# Nanobody design against a NifU C-terminal domain-containing protein

The target was the NIF system FeS cluster assembly NifU C-terminal domain-containing protein from the Terrabacteria group.

Target sequence: MKDKEIEKKINEVLDKIRPYLENDGGSVKFNRYENGVVYVTLVGACAGCPLASSTLEDGIETALVNEIPEVIKVINEN

Starting nanobody, numbered sequentially along the chain: QVKLQESGGGLVQPGESLTLSCAVSVRLMIRFVMGWYRQAPGKQREMVASITVLGRTEYLDSVKGRFTVSRDNTKNTVKLQMNSLKPEDTAIYYCNAGSRRGGEEENYWGQGTQVTVSS

This is the structural model for those sequences.
């Protein structure tokens, strides 16, 4: 599977979880995918809070890893 | 702290239905794959059903077609609809929340709810 196709799947997953992140006061922007790693930027009221950012990162990573076999981890580039 | 509380267990006759519910004390339940496990006396705990963040489900073969797992990520609840219950389904049922972060796995368990199907 090529990186463009994987990126399409990543964005589909992010689109589906984004409403739940927004209900918690945050959101996510996709930056890029490289070698099994998804790079994102957390945005919104909780982006600067370490515990809230960790919770959002866990949710995003769990969703991506469970839905897309090629994904290994997620990195927040704030 | 992640706290899980099951409810809905009870005593029923064969062929009847029960709905188990699990209330999850967290801000974002989307960080977890949710599951139902059961343990009968003298047996190992076994996975009954699991449901991913986006709603993909898996079931123990012996319950397929009879049990349905669902989750409400807004209300932080997970439900197990159990139809056509059999005496073999008698067990303590546990709600489970699992997550993976940076190669680490976290699992949280409820206290369990008893389901008894009379023979």
């Amino acid at each position: 599977m090529k990186d463009k196709e994987i990126e399409k799947k990543i964005n589909e997953v992010l689109d589906k979880i984004r409403p739940y992140l927004e209900n918690d006061g945050g959101s996510v922007k996709f930056n890029r995918y490289e070698n099994g790693v998804v790079y994102v930027t957390l945005v919104g009221a909780c982006a600067g809070c370490p515990l809230a950012s960790s919770t959002l990162e866990d949710g995003i990573e769990t969703a991506l890893v469970n839905e897309i076999p090629e994904v290994i981890k997620v990195i927040n580039e704030n | 702290q992640v706290k899980l509380q099951e409810s809905g267990g009870g005593l029923v006759q064969p062929g009847e239905s029960l709905t188990l519910s699990c209330a999850v004390s967290v801000r974002l339940m989307i960080r977890f794959v949710m599951g139902w496990y059961r343990q009968a006396p003298g047996k190992q705990r076994e996975m009954v059903a699991s449901i991913t963040v986006l709603g993909r489900t898996e079931y123990l073969d012996s319950v397929k077609g009879r049990f349905t797992v669902s989750r409400d990520n807004t209300k932080n609840t997970v439900k197990l609809q159990m139809n056509s219950l059999k005496p073999e389904d008698t067990a303590i049922y546990y709600c489970n929340a699992g997550s993976r972060r940076g190669g680490e796995e976290e699992n949280y368990w409820g206290q369990g709810t008893q389901v008894t199907v009379s023979s």

All structures, and all judgments of whether a change helped binding, were computed rather than measured.

## Step 1: I30V + L54F + R56I

In the binder's CDR1, I30 rested against target Y20. In CDR2, L54 touched target V13, K16 and E67, while R56 formed a salt bridge with E67 and a hydrogen bond to the N66 backbone.

Predicted binding strength shrank, and the starting design remained the running best. The variant had no reliable pose. Losing the charge opposite E67 may have contributed, but the changes could not be separated.

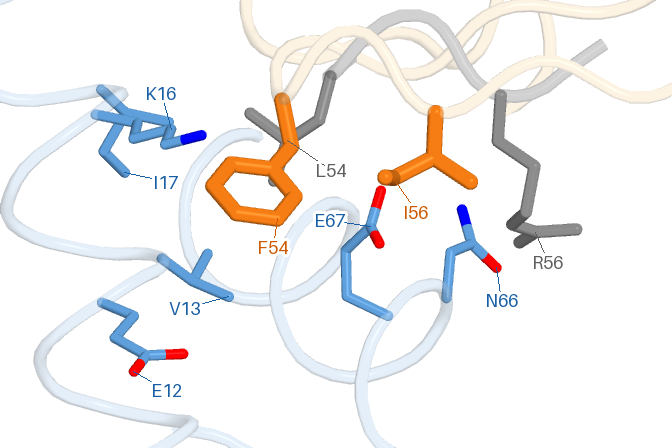
L54F and R56I near target V13, K16, N66 and E67, with old side chains gray, new ones orange and target residues blue. Throughout, dashed lines are the polar contacts of just the one model drawn; the text follows the consensus of the predictions, so the two can differ.

## Step 2: L28F + I30F + R31E

All three changes lay in CDR1. L28 touched target D24 and T55, and I30 touched Y20. R31 paired with target D58 and made a backbone hydrogen bond to T62.

Predicted binding resembled that of the running best, which was kept. Both phenylalanines reached target Y20, L21 and L56, while E31 touched only G59. Broader hydrophobic contact may have offset the lost salt bridge.

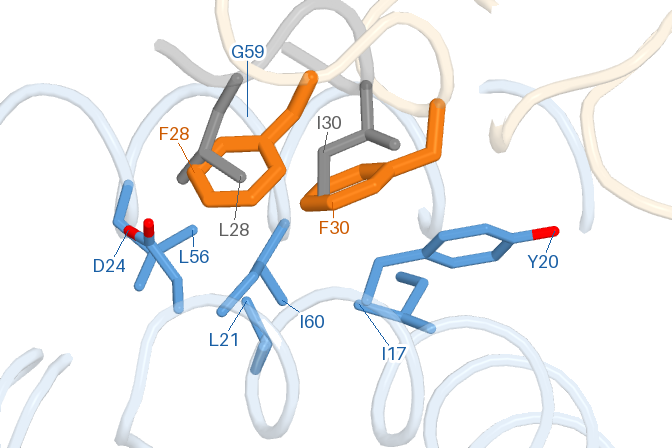
I30F and L28F near target I17, Y20, L21 and L56.

## Step 3: R31S + L54H + R56K

Binder R31 and R56 formed salt bridges with target D58 and E67, respectively. L54 lay against target V13, K16 and E67.

Modelled binding was severely impaired, and the changes were dropped. No dependable pose emerged. Histidine may have suited the nonpolar contact with V13 less well than leucine, though any of the three could have been responsible.

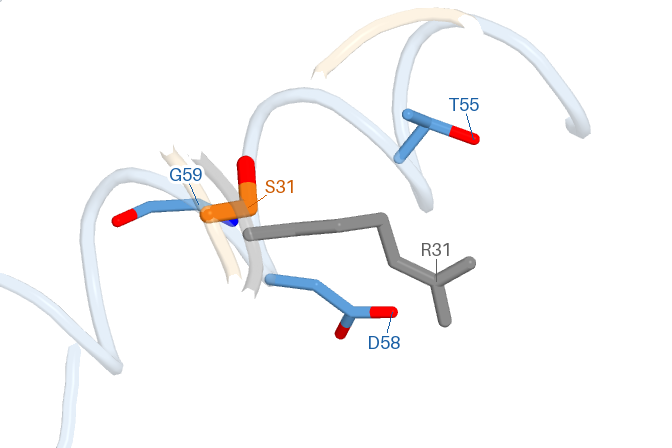
R31S near target T55, D58 and G59, with the variant laid onto the earlier design's pose.

## Step 4: L28I + R101Y + G102N

Binder L28 touched target D24 and T55. In CDR3, R101 paired with target D58 and hydrogen-bonded to S54, and the G102 backbone bonded to E61.

This variant underperformed the running best in predicted binding and was discarded. Its placement was uncertain, but tyrosine could not have replaced arginine's charge beside these acidic residues.

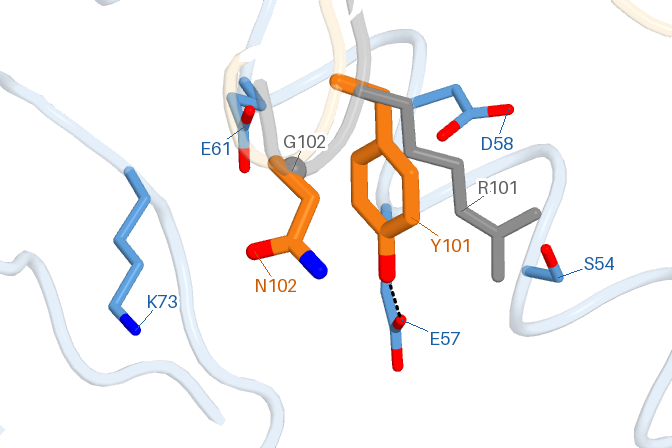
R101Y and G102N near target S54, D58 and E61.

## Step 5: L28W + R56Q + R100A

Binder L28 sat against target D24 and T55, and R56 bonded to N66 and E67. R100, in CDR3, only grazed target E61, T62 and V65.

On this prediction, the changes made binding weaker, so none was kept. The pose was unresolved. Removing two positive charges facing an acidic surface was one possible cause, and tryptophan's bulk was another.

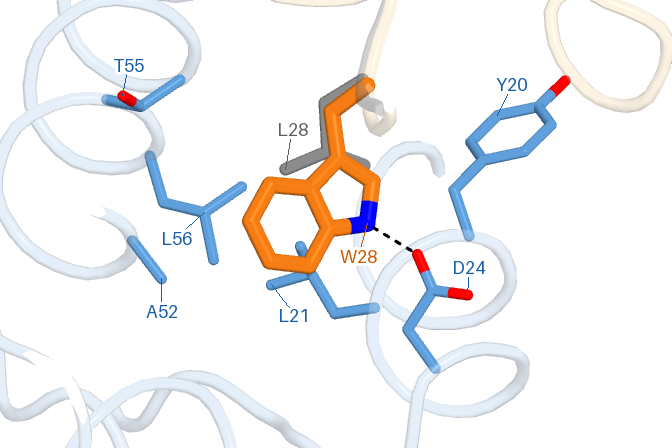
L28W near target Y20, L21, D24 and T55.

## Step 6: V33I + R56I + R100L

V33, in CDR1, touched target N66. Binder R56 bonded to target N66 and E67, and R100 brushed E61, T62 and V65.

The combination weakened predicted binding and was set aside. No trustworthy pose was found. As in step 5, both arginines were lost, which may have reduced attraction to the target's glutamates.

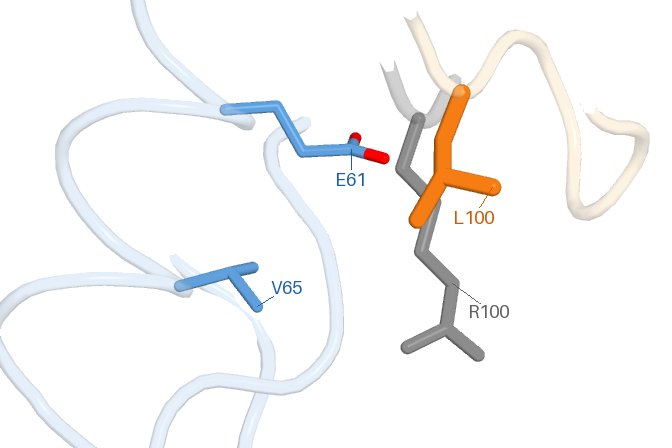
R100L near target E61 and V65.

## Step 7: L28F + I30R + R31T

In CDR1, L28 contacted target D24 and T55, I30 contacted Y20, and R31 bonded to D58 and T62.

Computed binding strength fell, leaving the running best unchanged. The variant lacked a clear pose. Step 2 had tolerated F28 and the loss of R31, so a charge at position 30, facing a hydrophobic patch, was a plausible culprit.

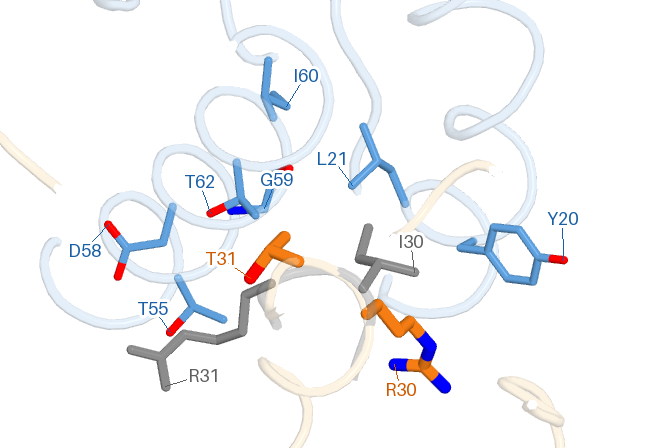
R31T and I30R near target Y20, L21, D58 and G59, with the variant laid onto the earlier design's pose.

## Step 8: R31S + T52S + V53T

Binder R31 paired with target D58 and made a backbone bond to T62. In CDR2, T52 hydrogen-bonded to target E67, and V53 touched A63.

Predicted binding far surpassed that of the running best, and this variant replaced it. The pose shifted. S31 nestled against target G59, T62 and A63, bonding to the G59 backbone and, through its own backbone, to N66. S52 kept the bond to E67, T53 added a backbone bond to it, and binder L28 reached target Y20 and L21.

A small residue at 31 probably let CDR1 sit closer to the helix. R31S had also appeared in step 3, however, so any benefit depended on the accompanying changes.

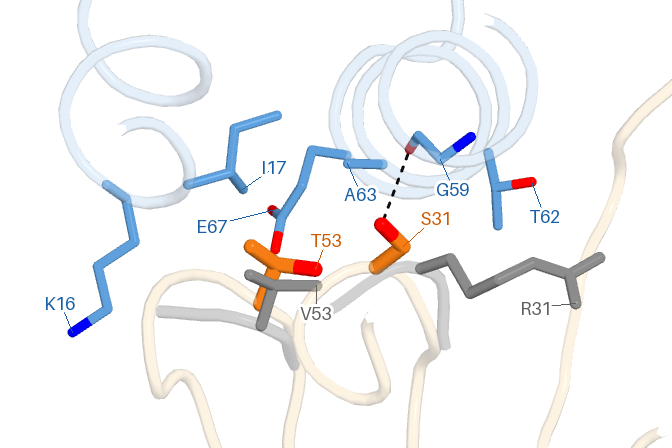
R31S and V53T near target G59, T62, A63 and E67, with the old binder laid onto the new pose.

## Step 9: V33S + R100N + R101H

In the new running best, V33 touched target N66, and the R100 backbone bonded to it. R101 lay against target T62 and formed salt bridges with D58 and E61.

Predicted binding was badly impaired, and the variant was dropped. The pose moved, leaving S33 with little contact and N100 bonded through its backbone to target T62. H101 hydrogen-bonded to target D58 but made no salt bridge. New CDR3 backbone bonds to E61 apparently could not compensate for the lost charge pairing and looser CDR1 packing.

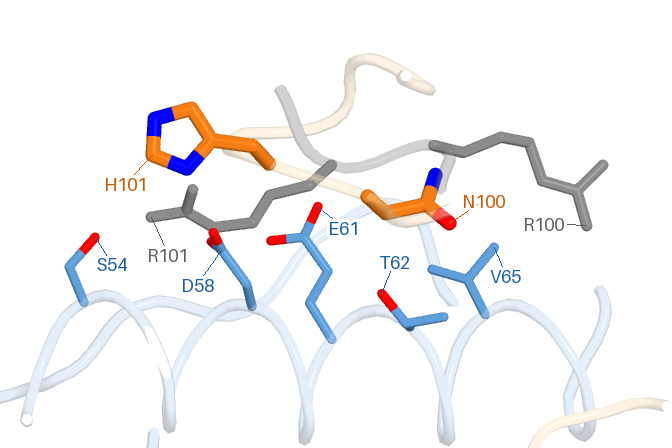
R101H and R100N near target D58, E61, T62 and V65, with the old binder laid onto the new pose.

## Step 10: F32N + T53N + G98F

F32, in CDR1, rested on target T62. Binder T53 and G98 made backbone hydrogen bonds to target E67 and N66, respectively.

This variant greatly underperformed the running best in modelled binding and was not kept. No pose was convincing. Replacing glycine with a large ring may have disrupted the close approach of CDR3 to N66.

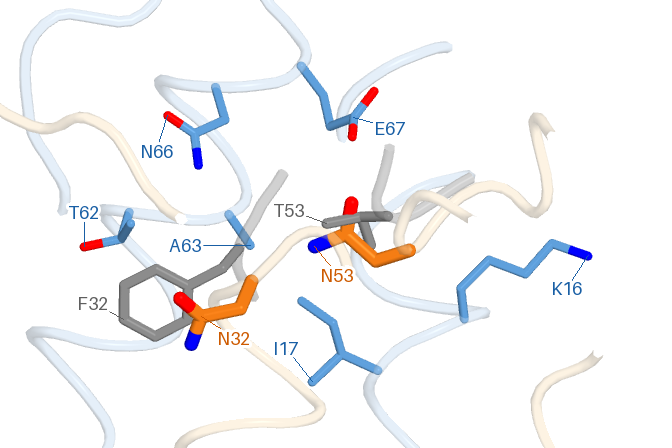
T53N and F32N near target T62, A63, N66 and E67.

## Step 11: R27G + S99T + R101K

R27, in CDR1, paired with target D24 and touched T55. Binder S99 skimmed target T62 and N66, while R101 paired with D58 and E61.

On this prediction, binding became much weaker, and the running best stayed. T99 gained a hydrogen bond to target T62, but G27 made no lasting contact and K101 only grazed D58. Binder L28 also left target Y20 and L21. Losing salt bridges in both loops probably outweighed the new bond.

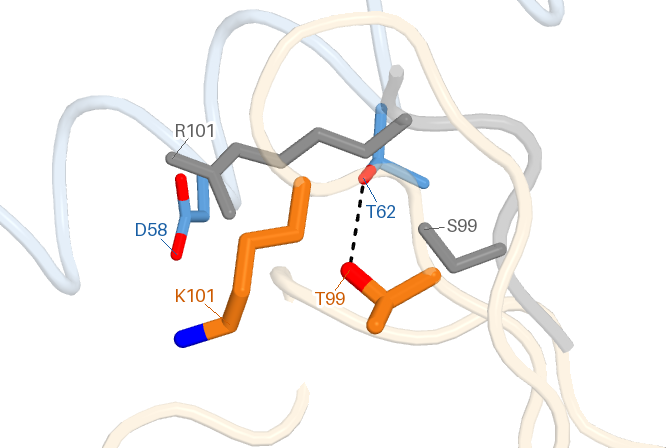
R101K and S99T near target D58 and T62, with the old binder laid onto the new pose.

## Step 12: F32Y + T53I + R101K

Binder F32 touched target T62, T53 lay against E67 with a backbone bond, and R101 paired with D58 and E61.

The changes sharply weakened predicted binding and were discarded. Y32 and I53 preserved the old contacts, while K101 kept a salt bridge only to target D58. Binder I30 lost target K16, and L54 lost its backbone bond to E67. These modest differences did not explain so large a drop.

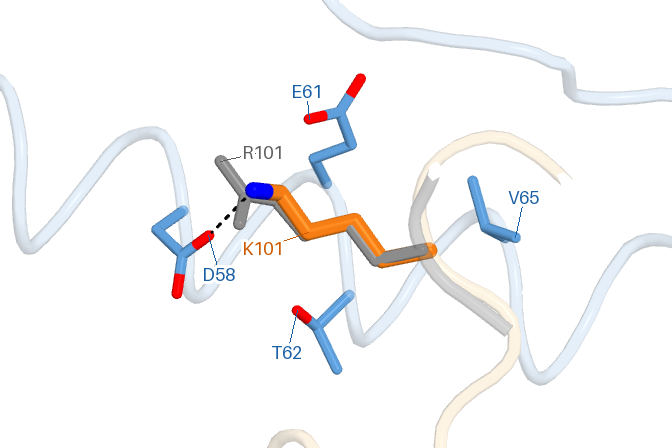
R101K near target D58, E61 and T62.

## Step 13: I30W + S52N + S99T

Binder I30 packed against target K16, I17 and Y20. S52 hydrogen-bonded to target E67, and S99 lightly touched T62 and N66.

Expected binding strength shrank greatly, so the variant was set aside. W30 contacted target I17, Y20, L21 and G59, N52 kept the E67 bond, and T99 bonded to T62. However, binder R27 lost its salt bridge to target D24, and L28 left Y20. Tryptophan may have displaced its CDR1 neighbors.

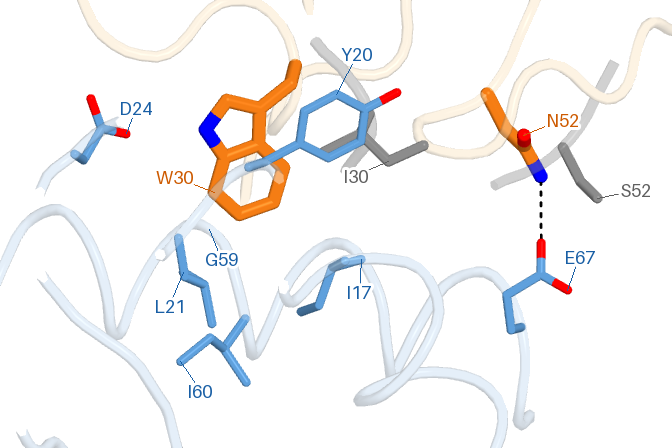
I30W and S52N near target I17, Y20, L21 and E67.

## Step 14: I30N + F32L + R101G

Binder I30 lay against target K16, I17 and Y20, F32 touched T62, and R101 paired with D58 and E61.

Predicted binding trailed far behind that of the running best, which was retained. The variant could not be placed reliably. It gave up both a hydrophobic side chain at 30 and a charge at 101, and either loss could have mattered.

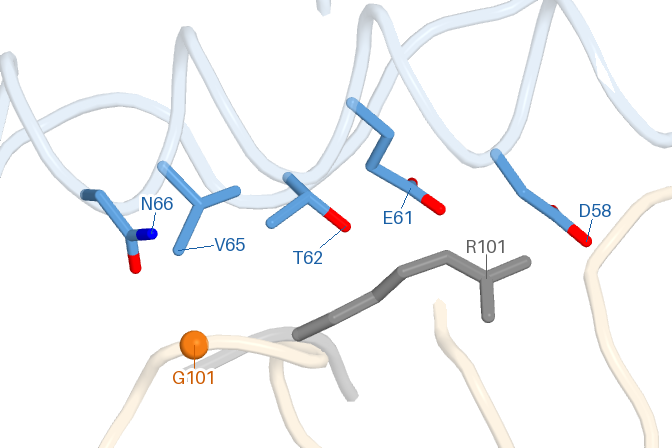
R101G near target D58, E61 and T62.

## Step 15: T53W + L54E + S99L

Binder T53 and L54 both made backbone bonds to target E67, and L54 also covered V13 and K16. S99 had only slight contact with target T62 and N66.

Computed binding was heavily impaired, and nothing was carried forward. The pose was undetermined. Glutamate probably suited neither nonpolar V13 nor acidic E67, and tryptophan may have crowded the loop.

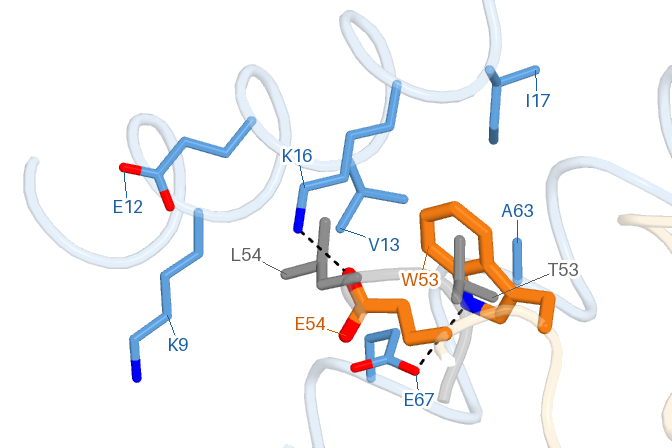
L54E and T53W near target V13, K16, A63 and E67.

## Step 16: S31I + R100K + R101F

Binder S31 fitted against target G59, T62 and A63, bonding to the G59 backbone. The R100 backbone bonded to target N66, and R101 paired with D58 and E61.

This variant fell far short of the running best in predicted binding and was dropped. No credible pose emerged. Isoleucine lacked serine's hydroxyl and needed more room, while phenylalanine removed the charge at 101, so either could have hurt.

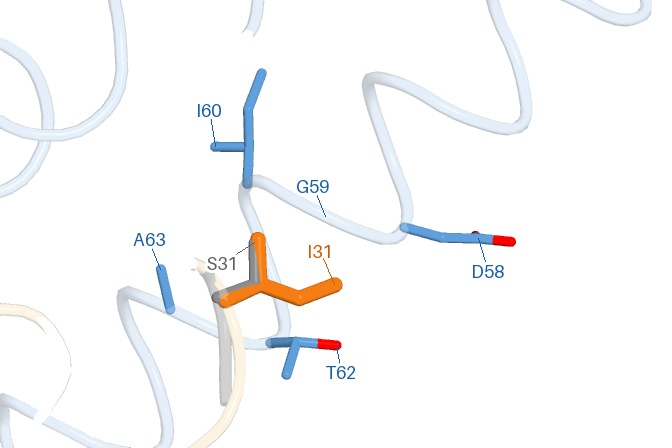
S31I near target G59, T62 and A63, with the variant laid onto the earlier design's pose.

## Step 17: V33T + S52W + R101K

Binder V33 touched target N66, S52 hydrogen-bonded to E67, and R101 formed salt bridges with D58 and E61.

On this prediction, the changes made binding stronger, and the variant became the running best. T33 hydrogen-bonded to target N66, W52 packed against E67, and K101 kept the D58 salt bridge. Binder S31 lost its backbone bond to N66, but a close approach of like charges between binder R56 and target K9 also disappeared.

The added hydroxyl at 33 and broad ring at 52 may have supplied the gain. R101K had also featured in the losses at steps 11 and 12, so its own effect was unclear.

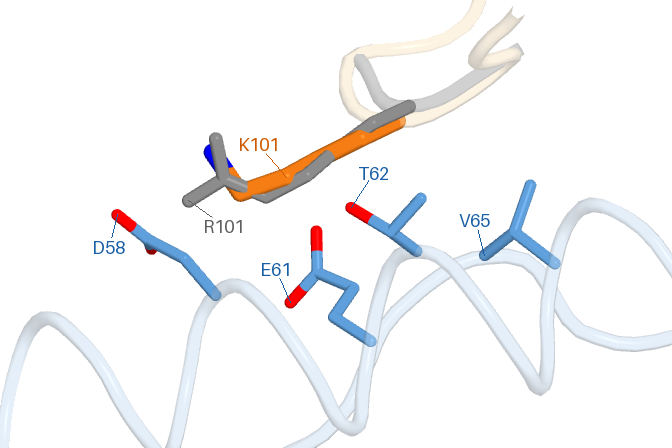
R101K near target D58, E61, T62 and V65.

## Step 18: S31M + T53L + K101R

Binder S31 sat against target G59, T62 and A63, T53 made a backbone bond to E67, and K101 paired with D58.

The combination greatly weakened modelled binding and was not kept. Its pose was uncertain. Arginine had served at 101 before, so the larger, nonpolar residues at 31 and 53 were likelier causes.

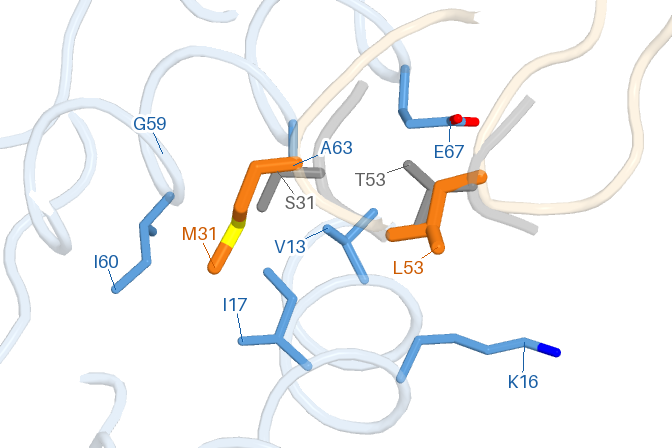
S31M and T53L near target G59, A63 and E67.

## Step 19: S31Q + T33V + K101R

Binder S31 hydrogen-bonded to the target's G59 backbone, T33 bonded to N66, and K101 paired with D58.

Predicted binding strength dropped steeply, and the running best stood. No reliable pose was obtained. V33 and R101 had both been present in the step 8 design, which pointed to glutamine being too long for position 31 in this pose, although it was never tested alone.

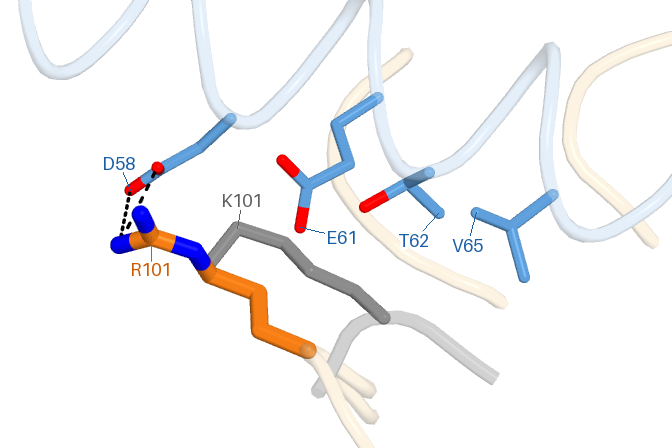
K101R near target D58, E61, T62 and V65.

## The resulting design

The best design overall came from step 17 and carried R31S + V33T + T52W + V53T + R101K relative to the start. It was predicted to bind far better than the starting nanobody, with a confidently modelled interface.

Final sequence: QVKLQESGGGLVQPGESLTLSCAVSVRLMISFTMGWYRQAPGKQREMVASIWTLGRTEYLDSVKGRFTVSRDNTKNTVKLQMNSLKPEDTAIYYCNAGSRKGGEEENYWGQGTQVTVSS

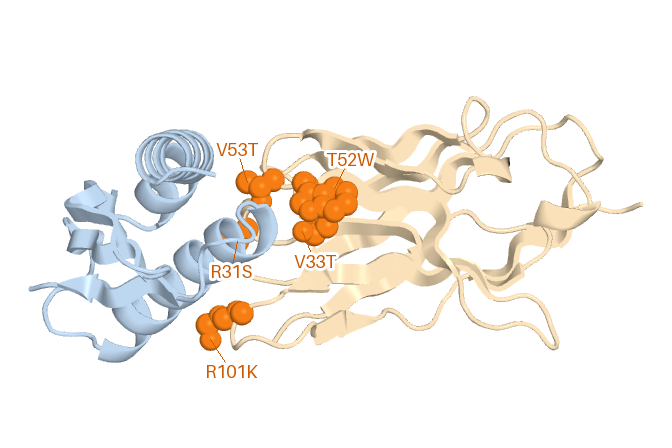
The whole final complex, with the target pale blue, the binder pale orange and side chains that differ from the start shown as orange spheres.

## What this target wants from a binder

Changes always came in groups, so preferences at single positions remained inferences. In CDR1, the predictions favored medium-sized hydrophobic residues at 28 and 30, covering target I17, Y20, L21 and L56, with R27 paired to target D24. In the final pose, they favored a small serine at 31 against target G59 and A63, F32 on T62, and threonine at 33 bonding to N66.

In CDR2, the favored arrangement gathered W52, T53 and L54 around target E67, with backbone bonds from the latter two and the leucine reaching V13 and K16. In CDR3, it combined backbone bonds from G98 and R100 to target N66 with lysine or arginine at 101 opposite D58.

The predictions argued against polar residues or tryptophan at 30, enlarging S31, T53 or G98, replacing L54, and removing positive charge at 27, 56, 100 or 101.